The starting design was an antibody Fv directed at a hemerythrin-like domain-containing protein from Pseudoduganella. It lay across the target's helices, with VL also reaching the N-terminal loop. All structures and outcomes here were predicted by computer, not measured in a laboratory.

Target: MEQQCLPADMVLGEPTLDTAHGKTFAALVNTLALPEDQFMAAYGDVVDGIETDFRYEEQLMESFQCPDAALHRAQHARMLAGLHHAESALMQGDADPAHRALRALVDWLPFHIVTQDRHLLRMVRQGNGAAPVPAY

Starting design: VH: EVQLVESGGGLVQPGGSLRLSCAASGFTDIFQYDHWVRQAPGKGLEWVASIYAFLGGTYYADSVKGRFTISADTSKNTAYLQMNSLRAEDTAVYYCARDKSSHYFAYWGQGTLVTVSS VL: DIQMTQSPSSLSASVGDRVTITCRASQSVYVFLAWYQQKPGKAPKLLIYSANRLQSGVPSRFSGSRSGTDFTLTISSLQPEDFATYYCQQLLSSPYTFGQGTKVEIK

Modelled complex:
């Protein structure tokens, strides 16, 4: 099994977030490399993981009353809508939208992390100091 | 089938600005990325910038960060490259490219020449 | 940044020859690698994507392979229309770097 290294651009320096981001990135890359018959089964699990991560981040934003939460939530909602649209096509036998969706996310996730999640962490640390963020 | 047409190239003085356009026709979806790649005369290909218009993700080569801005208007199926503070080393043919399915840069425009000189 | 090193920089071959061009990534890019052909005055044309998948409309004499971080483009029987410059590109993460190119000349 190939070892997945979290790209340096994605490292925030917070162990809980960095671990979750690393697992999500590895899942994306590994799922895209799967044979077609395994890809279809793995797609749903990747989407579930992403939904869990986005829900956690939104709970943090609510708990710390982050002022830019609306933009961050909108990005989550638009990506999830795309993933669910692709899942509908996959269930009808068309895997191309699902492959495109995961490929887009491999490129987009680092951008999202260094822009929105880094900002979220900064806001959390203003309200919580250097204490670890809550567990999932 | 996707077709791409660049426009907006020309002659400009150092420190000047140009805006390139990449007008696309044909298929679009919410997962597509648009790219700019340049090639200086007699040199190889250099990736310049990419945009994920659906979510606003933007990506730049270090050589152009802070000077170039990529944008898109999805209603017009068009990507843009705003080039400011141009330098002689920015002289190149600029290509736009678009992905399809799981492979990037499947569709390319014809290129537009940008010449930066006094 | 992921560096892509192509070899050779140029080569000459006869029509009918088997030609190989290699590209080495400075770190793993998995299968996220593409090969392009460019003729003078023209835009690049995608030949191979995902390391070994042939783009639609590309002749079957072109093939790609991967061994770790080493990637190979093969032309099984060189044709007159195949003299061009060839580029690899990694597509795992930005910056999406190209190799420096390999010019193929027909003797």
């Amino acid at each position: 099994m190939e070892q997945q290294c979290l790209p340096a651009d994605m490292v925030l320096g917070e162990p809980t977030l960095d671990t979750a981001h690393g697992k999500t990135f590895a899942a994306l890359v590994n799922t895209l490399a799967l044979p077609e018959d395994q890809f279809m089964a793995a797609y749903g699990d990747v989407v579930d993981g992403i939904e869990t991560d986005f829900r956690y981040e939104e709970q943090l934003m609510e708990s710390f009353q982050c002022p830019d939460a609306a933009l961050h939530r909108a990005q989550h909602a638009r990506m999830l809508a795309g993933l669910h649209h692709a899942e509908s096509a996959l269930m009808q036998g068309d895997a191309d939208p699902a492959h495109r969706a995961l490929r887009a996310l491999v490129d987009w996730l680092p951008f999202h992390i260094v822009t929105q999640d880094r900002h979220l962490l900064r806001m959390v640390r203003q309200g919580n100091g250097a204490a670890p963020v809550p567990a999932y | 089938e996707v077709q791409l047409v660049e426009s907006g190239g020309g002659l400009v003085q150092p420190g000047g600005s140009l805006r390139l356009s990449c007008a696309a026709s044909g298929f679009t979806d919410i997962f597509q990325y648009d790219h700019w790649v340049r090639q200086a005369p007699g040199k190889g290909l250099e990736w310049v910038a990419s945009i994920y218009a659906f979510l606003g993700g933007t990506y730049y080569a270090d050589s152009v960060k802070g000077r170039f801005t990529i944008s898109a208007d999805t209603s017009k199926n068009t990507a843009y490259l705003q080039m400011n503070s141009l330098r002689a080393e920015d002289t190149a043919v600029y290509y736009c490219a678009r992905d399809k399915s799981s492979h990037y840069f499947a569709y390319w425009g014809q290129g537009t020449l940008v010449t930066v000189s006094s | 940044d992921i560096q892509m090193t192509q070899s050779p920089s140029s080569l000459s071959a006869s029509v009918g020859d088997r030609v190989t061009i290699t590209c080495r990534a400075s770190q793993s890019v998995y299968v996220f690698l593409a090969w392009y052909q460019q003729k003078p005055g023209k835009a690049p044309k995608l030949l191979i994507y995902s390391a070994n998948r042939l783009q639609s409309g590309v002749p079957s004499r072109f093939s790609g392979s991967r061994s770790g971080t080493d990637f190979t483009l093969t032309i099984s029987s060189l044709q007159p229309e195949d003299f061009a410059t060839y580029y690899c590109q990694q597509l795992l993460s930005s910056p999406y770097t190209f190799g420096q190119g390999t010019k193929v000349e027909i003797k």

Numbering is sequential along each chain. Binder residues are marked VH or VL, and unmarked residues belong to the target.

VH F31, VH Y52 and VH L55 covered a patch including M79, G82, A104 and W108. VH D29 and VH D99 formed salt bridges with R100, while VH Y104 and VL Y96 hydrogen-bonded to D107. VL Y30 and VL F32 rested against V29. Each variant was made from, and compared with, the best design so far, called the working design.

## Variant 1

Carrying VH F31Y + VH G56D + VL S28G, the binder formed a weaker predicted interaction than the starting design. VH Y31 hydrogen-bonded to the backbone of G82 and A86, and VH D56 paired with R78, but VL G28 lost the bond to E2. The pose shifted and VH D99 parted from R100, so the new polar contacts may have cost more than they returned. The swaps were dropped.

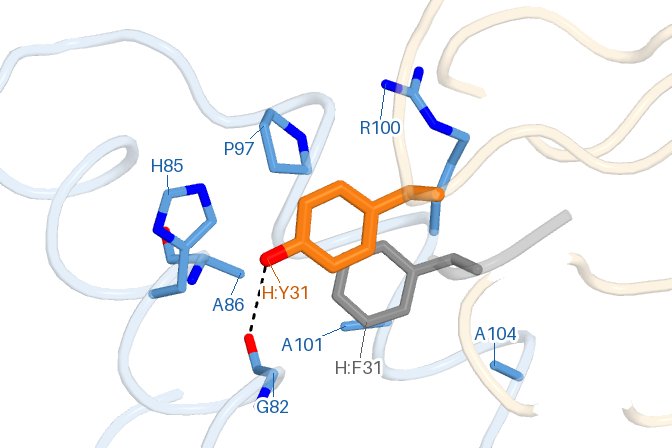
VH F31Y near G82, A86 and R100, with the old side chain gray, the new one orange and target residues blue. Here and below, any dashes link polar atoms that lie close in one sampled model; the description keeps to bonds found in a majority of the models.

## Variant 2

The prediction for VL V31Y + VL N52S was an improvement. The valine had made no lasting contact, whereas the longer VL Y31 lay against V29 and A33 and hydrogen-bonded to the V29 backbone. VL position 52 had no stable contact before or after, making the tyrosine the likelier contributor. This became the working design.

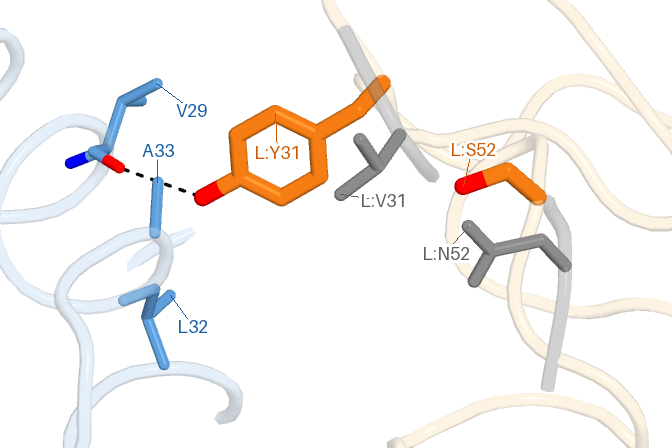
VL V31Y + VL N52S, shown with V29, L32 and A33.

## Variant 3

With VH G57S + VH S101Y in place, the target was predicted to be engaged far worse. VH S101 had hydrogen-bonded to D96, and VH G57 had grazed F111. Larger side chains may have crowded these sites, but the variant could not be placed reliably, and it was discarded.

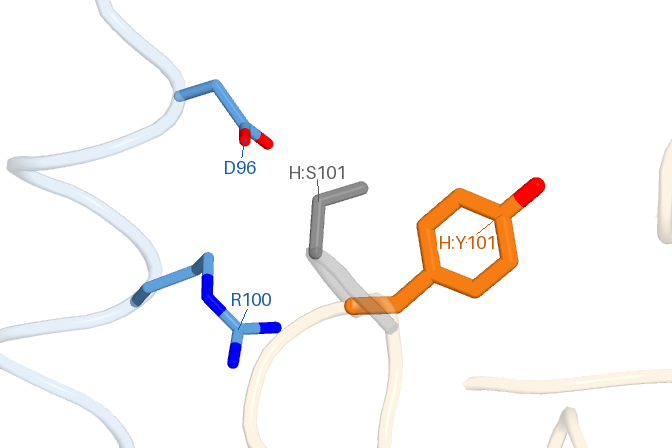
VH S101Y laid onto the earlier design's pose, near D96 and R100.

## Variant 4

VH F31L + VH Y52F strengthened predicted binding. VH L31 lay against G82, H85 and A86 and bonded to R100 through its backbone, while VH F52 kept A104 but left W108. Nearby, VH D29 and VH I30 gained contacts with H85, suggesting a better-seated loop. Both swaps were kept, their separate effects unresolved.

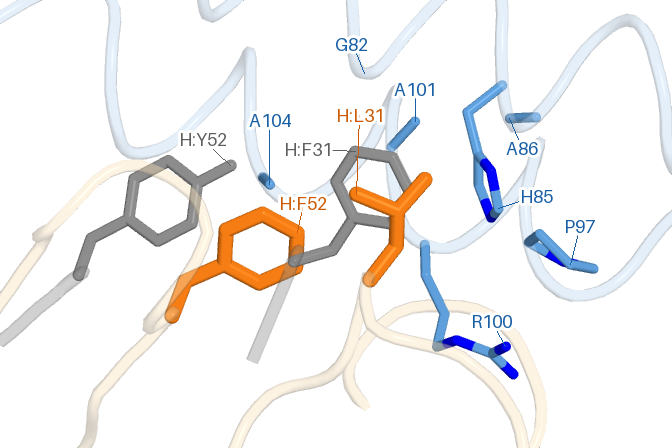
VH F31L + VH Y52F, shown with G82, H85, A86 and A104.

## Variant 5

Carrying VH S102I + VL L92T, the binder formed a far weaker modelled interaction. VH S102 had sat loosely beside R100 and R103, and the VL L92 backbone had bonded to R103. Both replacements branch close to the backbone and might have strained their loops, but no dependable pose showed the cause. Neither was kept.

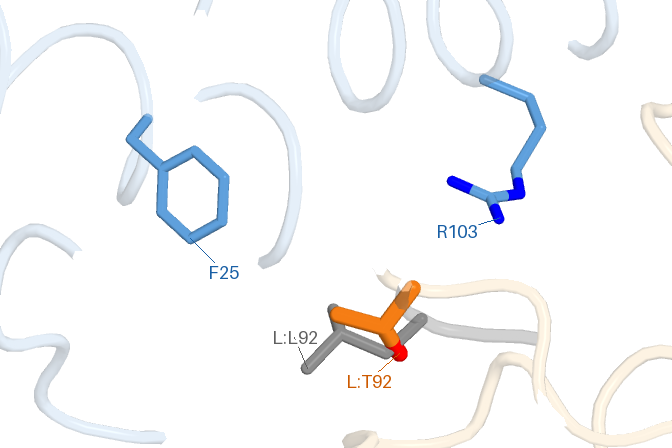
VL L92T beside F25 and R103.

## Variant 6

VH G57I + VL Y96W was computed to be a roughly neutral change. VH I57 gained nonpolar contact with W108 and F111, while VL W96 rested against D107 without the tyrosine's hydrogen bond. Gain and loss may have balanced, and the working design stayed as it was.

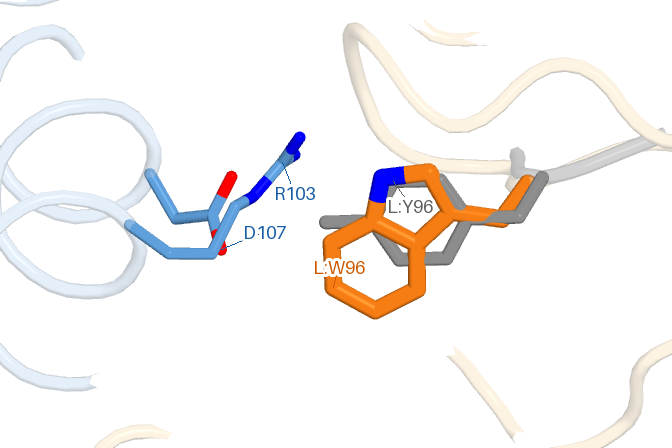
VL Y96W beside R103 and D107.

## Variant 7

With VH L55E + VL R53K in place, predicted engagement was worse. VH E55 hydrogen-bonded to W108 but gave up the leucine's packing against R78 and M79, perhaps because a carboxylate suited this partly greasy patch poorly. VL K53 also lost the arginine's bond to the A33 backbone. Both swaps were dropped.

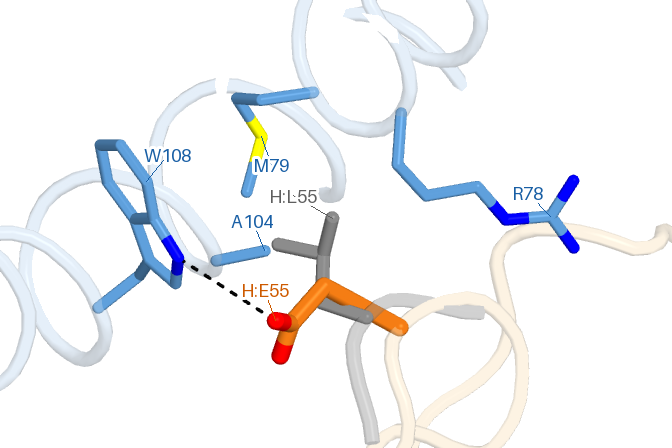
VH L55E near R78, M79 and W108.

## Variant 8

VH F52Y + VL R53K + VL Y96W greatly weakened predicted binding. VH Y52 still touched A104, but the VL swaps removed hydrogen bonds to A33 and D107. The salt bridge from VH K100 to D96 and the bond from VL L92 to R103 also disappeared. These polar losses plausibly added up, and the variant was set aside.

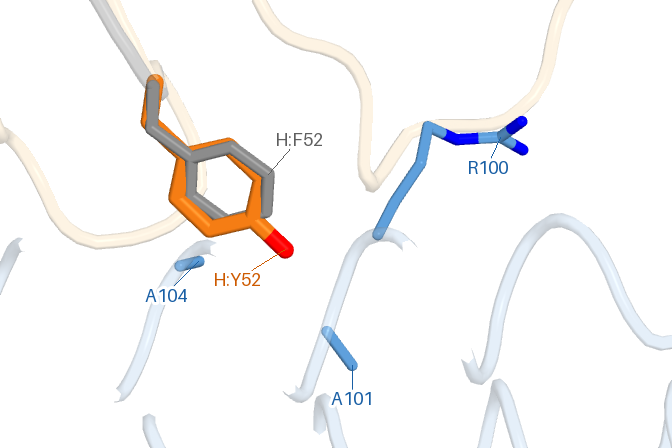
VH F52Y near R100, A101 and A104.

## Variant 9

Carrying VH D29E + VL Y96F, the binder formed a weaker predicted interaction. VH E29 kept the charge but lost the salt bridge to R100, suggesting that side-chain length mattered. VL F96 lacked the hydroxyl that had bonded to D107, and VL Y31 lost its hold on V29. Neither swap was kept.

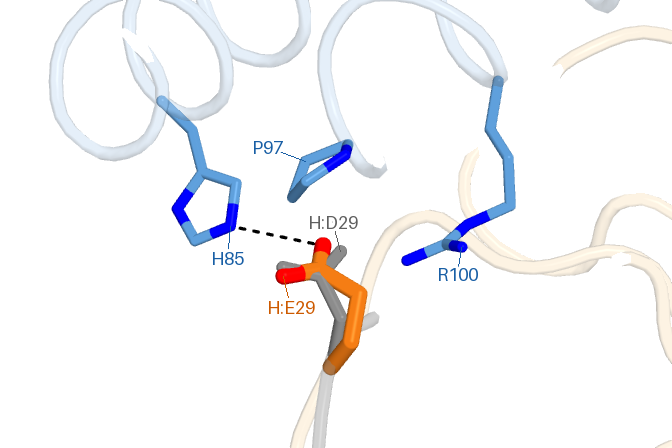
VH D29E near H85, P97 and R100.

## Variant 10

The prediction for VH L31F + VH Y33K + VL Y96W was an improvement. VH K33 replaced a neutral hydrogen bond to D107 with a salt bridge, and VL W96 and VH F52 lay against the same aspartate. The restored VH F31 again covered G82, R100, A101 and A104. Charge pairing offered a plausible explanation, although the lysine was not tested alone. All three swaps entered the working design.

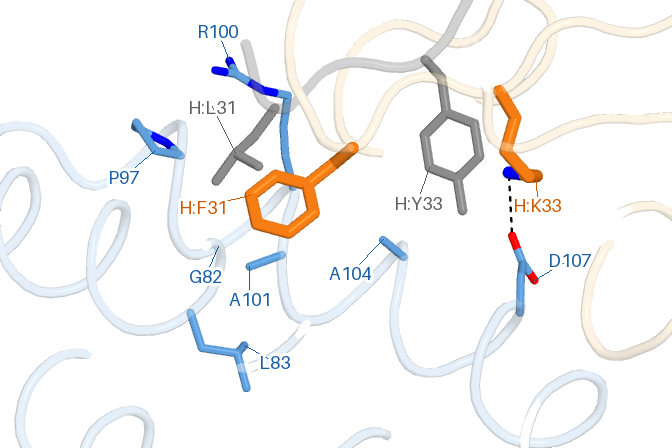
VH L31F + VH Y33K, shown with G82, R100, A104 and D107.

## Variant 11

With VH K33E + VH G57I in place, modelled engagement was far worse. VH E33 put a negative charge beside D107, and VH F52 lost A104 and W108. VH I57 touched W108 and F111 just as in the neutral variant 6, which pointed to charge repulsion as the main cause. The variant was discarded.

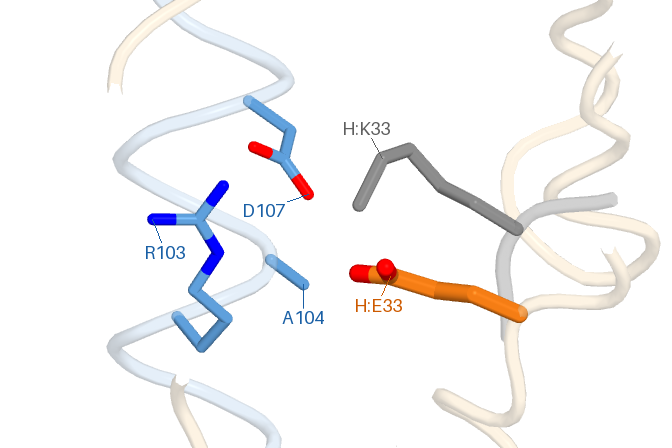
VH K33E near R103, A104 and D107.

## Variant 12

VH S102G + VL Y31F + VL F32G sharply weakened predicted binding. VL G32 had no ring to span V29, L32, R103 and V106, and VL F31, lacking the hydroxyl, lost both the V29 backbone bond and its packing. VH position 102 remained marginal, so the emptied VL patch probably mattered most. The swaps were dropped.

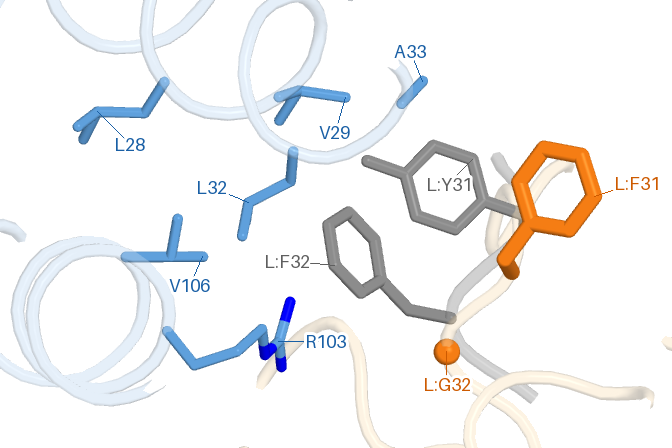
VL Y31F + VL F32G near V29, L32, A33 and V106.

## Variant 13

Carrying VL L92W + VL W96L, the binder formed a far weaker predicted interaction. VL W92 traded F25 for V29 and V106, while VL L96 no longer reached D107. VL Y30 also left F25, and VH Y104 left R103. The new ring apparently could not offset these losses, and neither swap was kept.

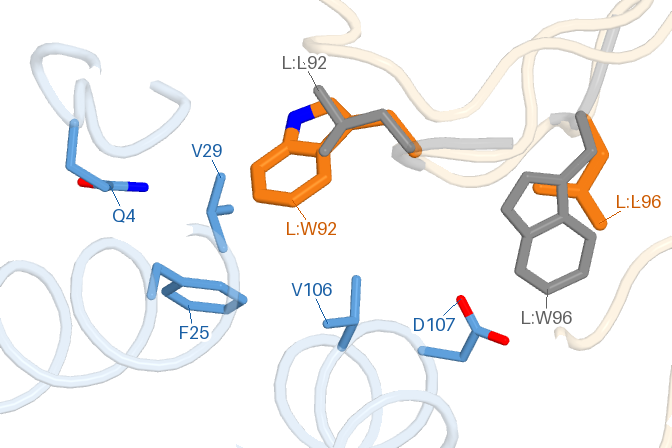
VL L92W + VL W96L, shown with F25, V29, V106 and D107.

## Variant 14

VH Y59V + VH S102A was computed to be a large setback. VH Y59 had bonded to the D107 backbone and leaned on F111, and the short valine did neither. VH A102 gained contact with R103, seemingly too little to compensate. The working design was unchanged.

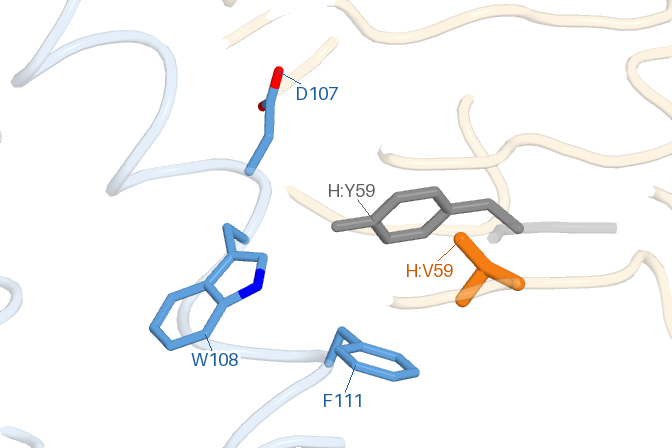
VH Y59V near D107, W108 and F111.

## Variant 15

With VH F31Y + VH G57L + VH Y104A in place, predicted engagement was far worse. The swaps added a hydroxyl near G82, added bulk near F111 and removed a ring that had rested on R103. Without a trustworthy pose, contacts could not explain the result. The variant was set aside.

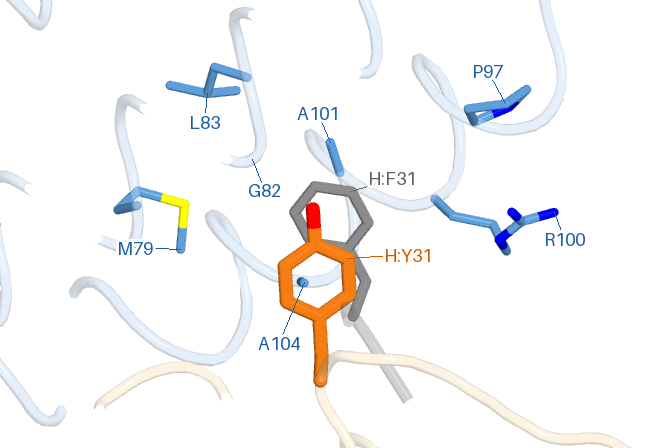
VH F31Y near G82, R100, A101 and A104.

## Variant 16

VH D29I + VH L55R greatly weakened predicted binding. The first swap removed the charge that had paired with R100, and the second put a positive charge where leucine had touched R78, M79 and W108. Poor charge matching was plausible, though the pose was too uncertain to confirm it. Both were dropped.

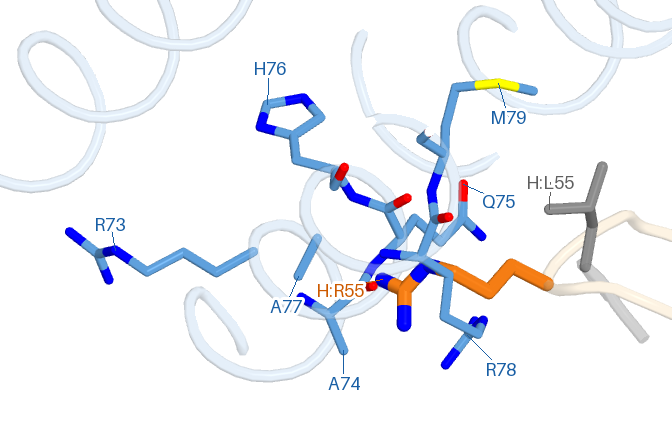
VH L55R laid onto the earlier design's pose, near Q75, R78 and M79.

## Variant 17

Carrying VH S102I + VL Y30G, the binder formed a far weaker modelled interaction. VL Y30 had covered E2, Q4, F25 and V29 and bonded to the C5 backbone, whereas glycine only brushed E2 and Q4. VL Y31 also lost V29. The missing ring probably hurt, but VH I102, despite its new contact with R103, may have shared the blame. Neither swap was kept.

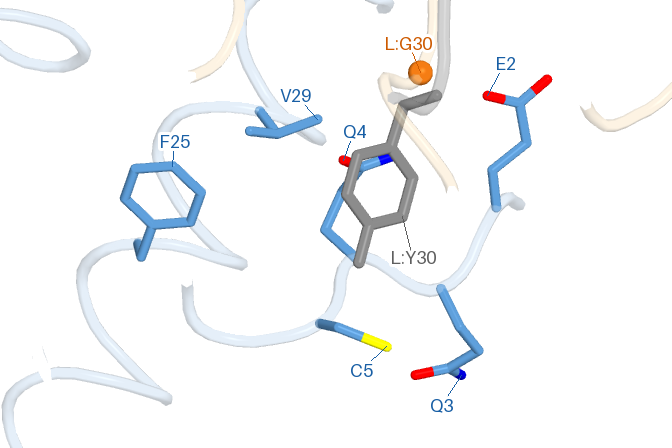
VL Y30G near E2, Q4, C5, F25 and V29.

## What the target favored

Variant 10 was the best design, with far better predicted binding than the start. Its net swaps were VH Y33K + VH Y52F + VL V31Y + VL N52S + VL Y96W.

Final design: VH: EVQLVESGGGLVQPGGSLRLSCAASGFTDIFQKDHWVRQAPGKGLEWVASIFAFLGGTYYADSVKGRFTISADTSKNTAYLQMNSLRAEDTAVYYCARDKSSHYFAYWGQGTLVTVSS VL: DIQMTQSPSSLSASVGDRVTITCRASQSVYYFLAWYQQKPGKAPKLLIYSASRLQSGVPSRFSGSRSGTDFTLTISSLQPEDFATYYCQQLLSSPWTFGQGTKVEIK

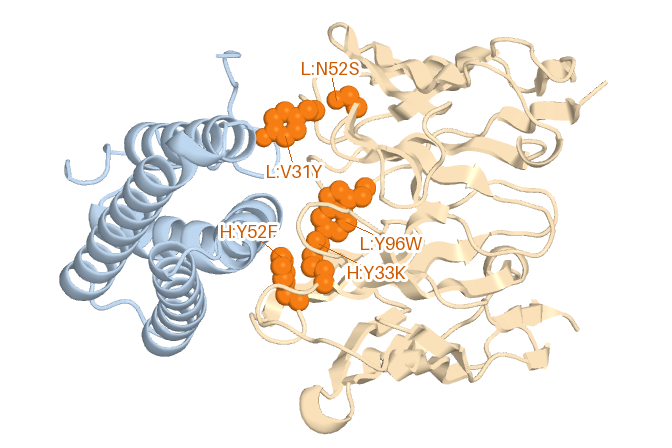
The final complex, with the target pale blue, the binder pale orange and side chains that differ from the start as orange spheres.

Because swaps always came in groups, preferences at single positions remained inferences. The predictions favored complementary charges, with lysine at VH 33 for D107 and aspartate at VH 29 for R100. Around these they favored nonpolar cover from M79 to W108, supplied by VH F31, VH F52 and VH L55, and tryptophan or tyrosine at VL 96 beside D107. They also favored rings at VL 32 and VH 104 against R103, and tyrosines at VH 59, VL 30 and VL 31, each able to pack and hydrogen-bond to the target's backbone at once.

The predictions disfavored an acid at VH 33, either charge at VH 55, and small replacements for interface rings. New polar contacts were best avoided when they came at the expense of existing packing or salt bridges.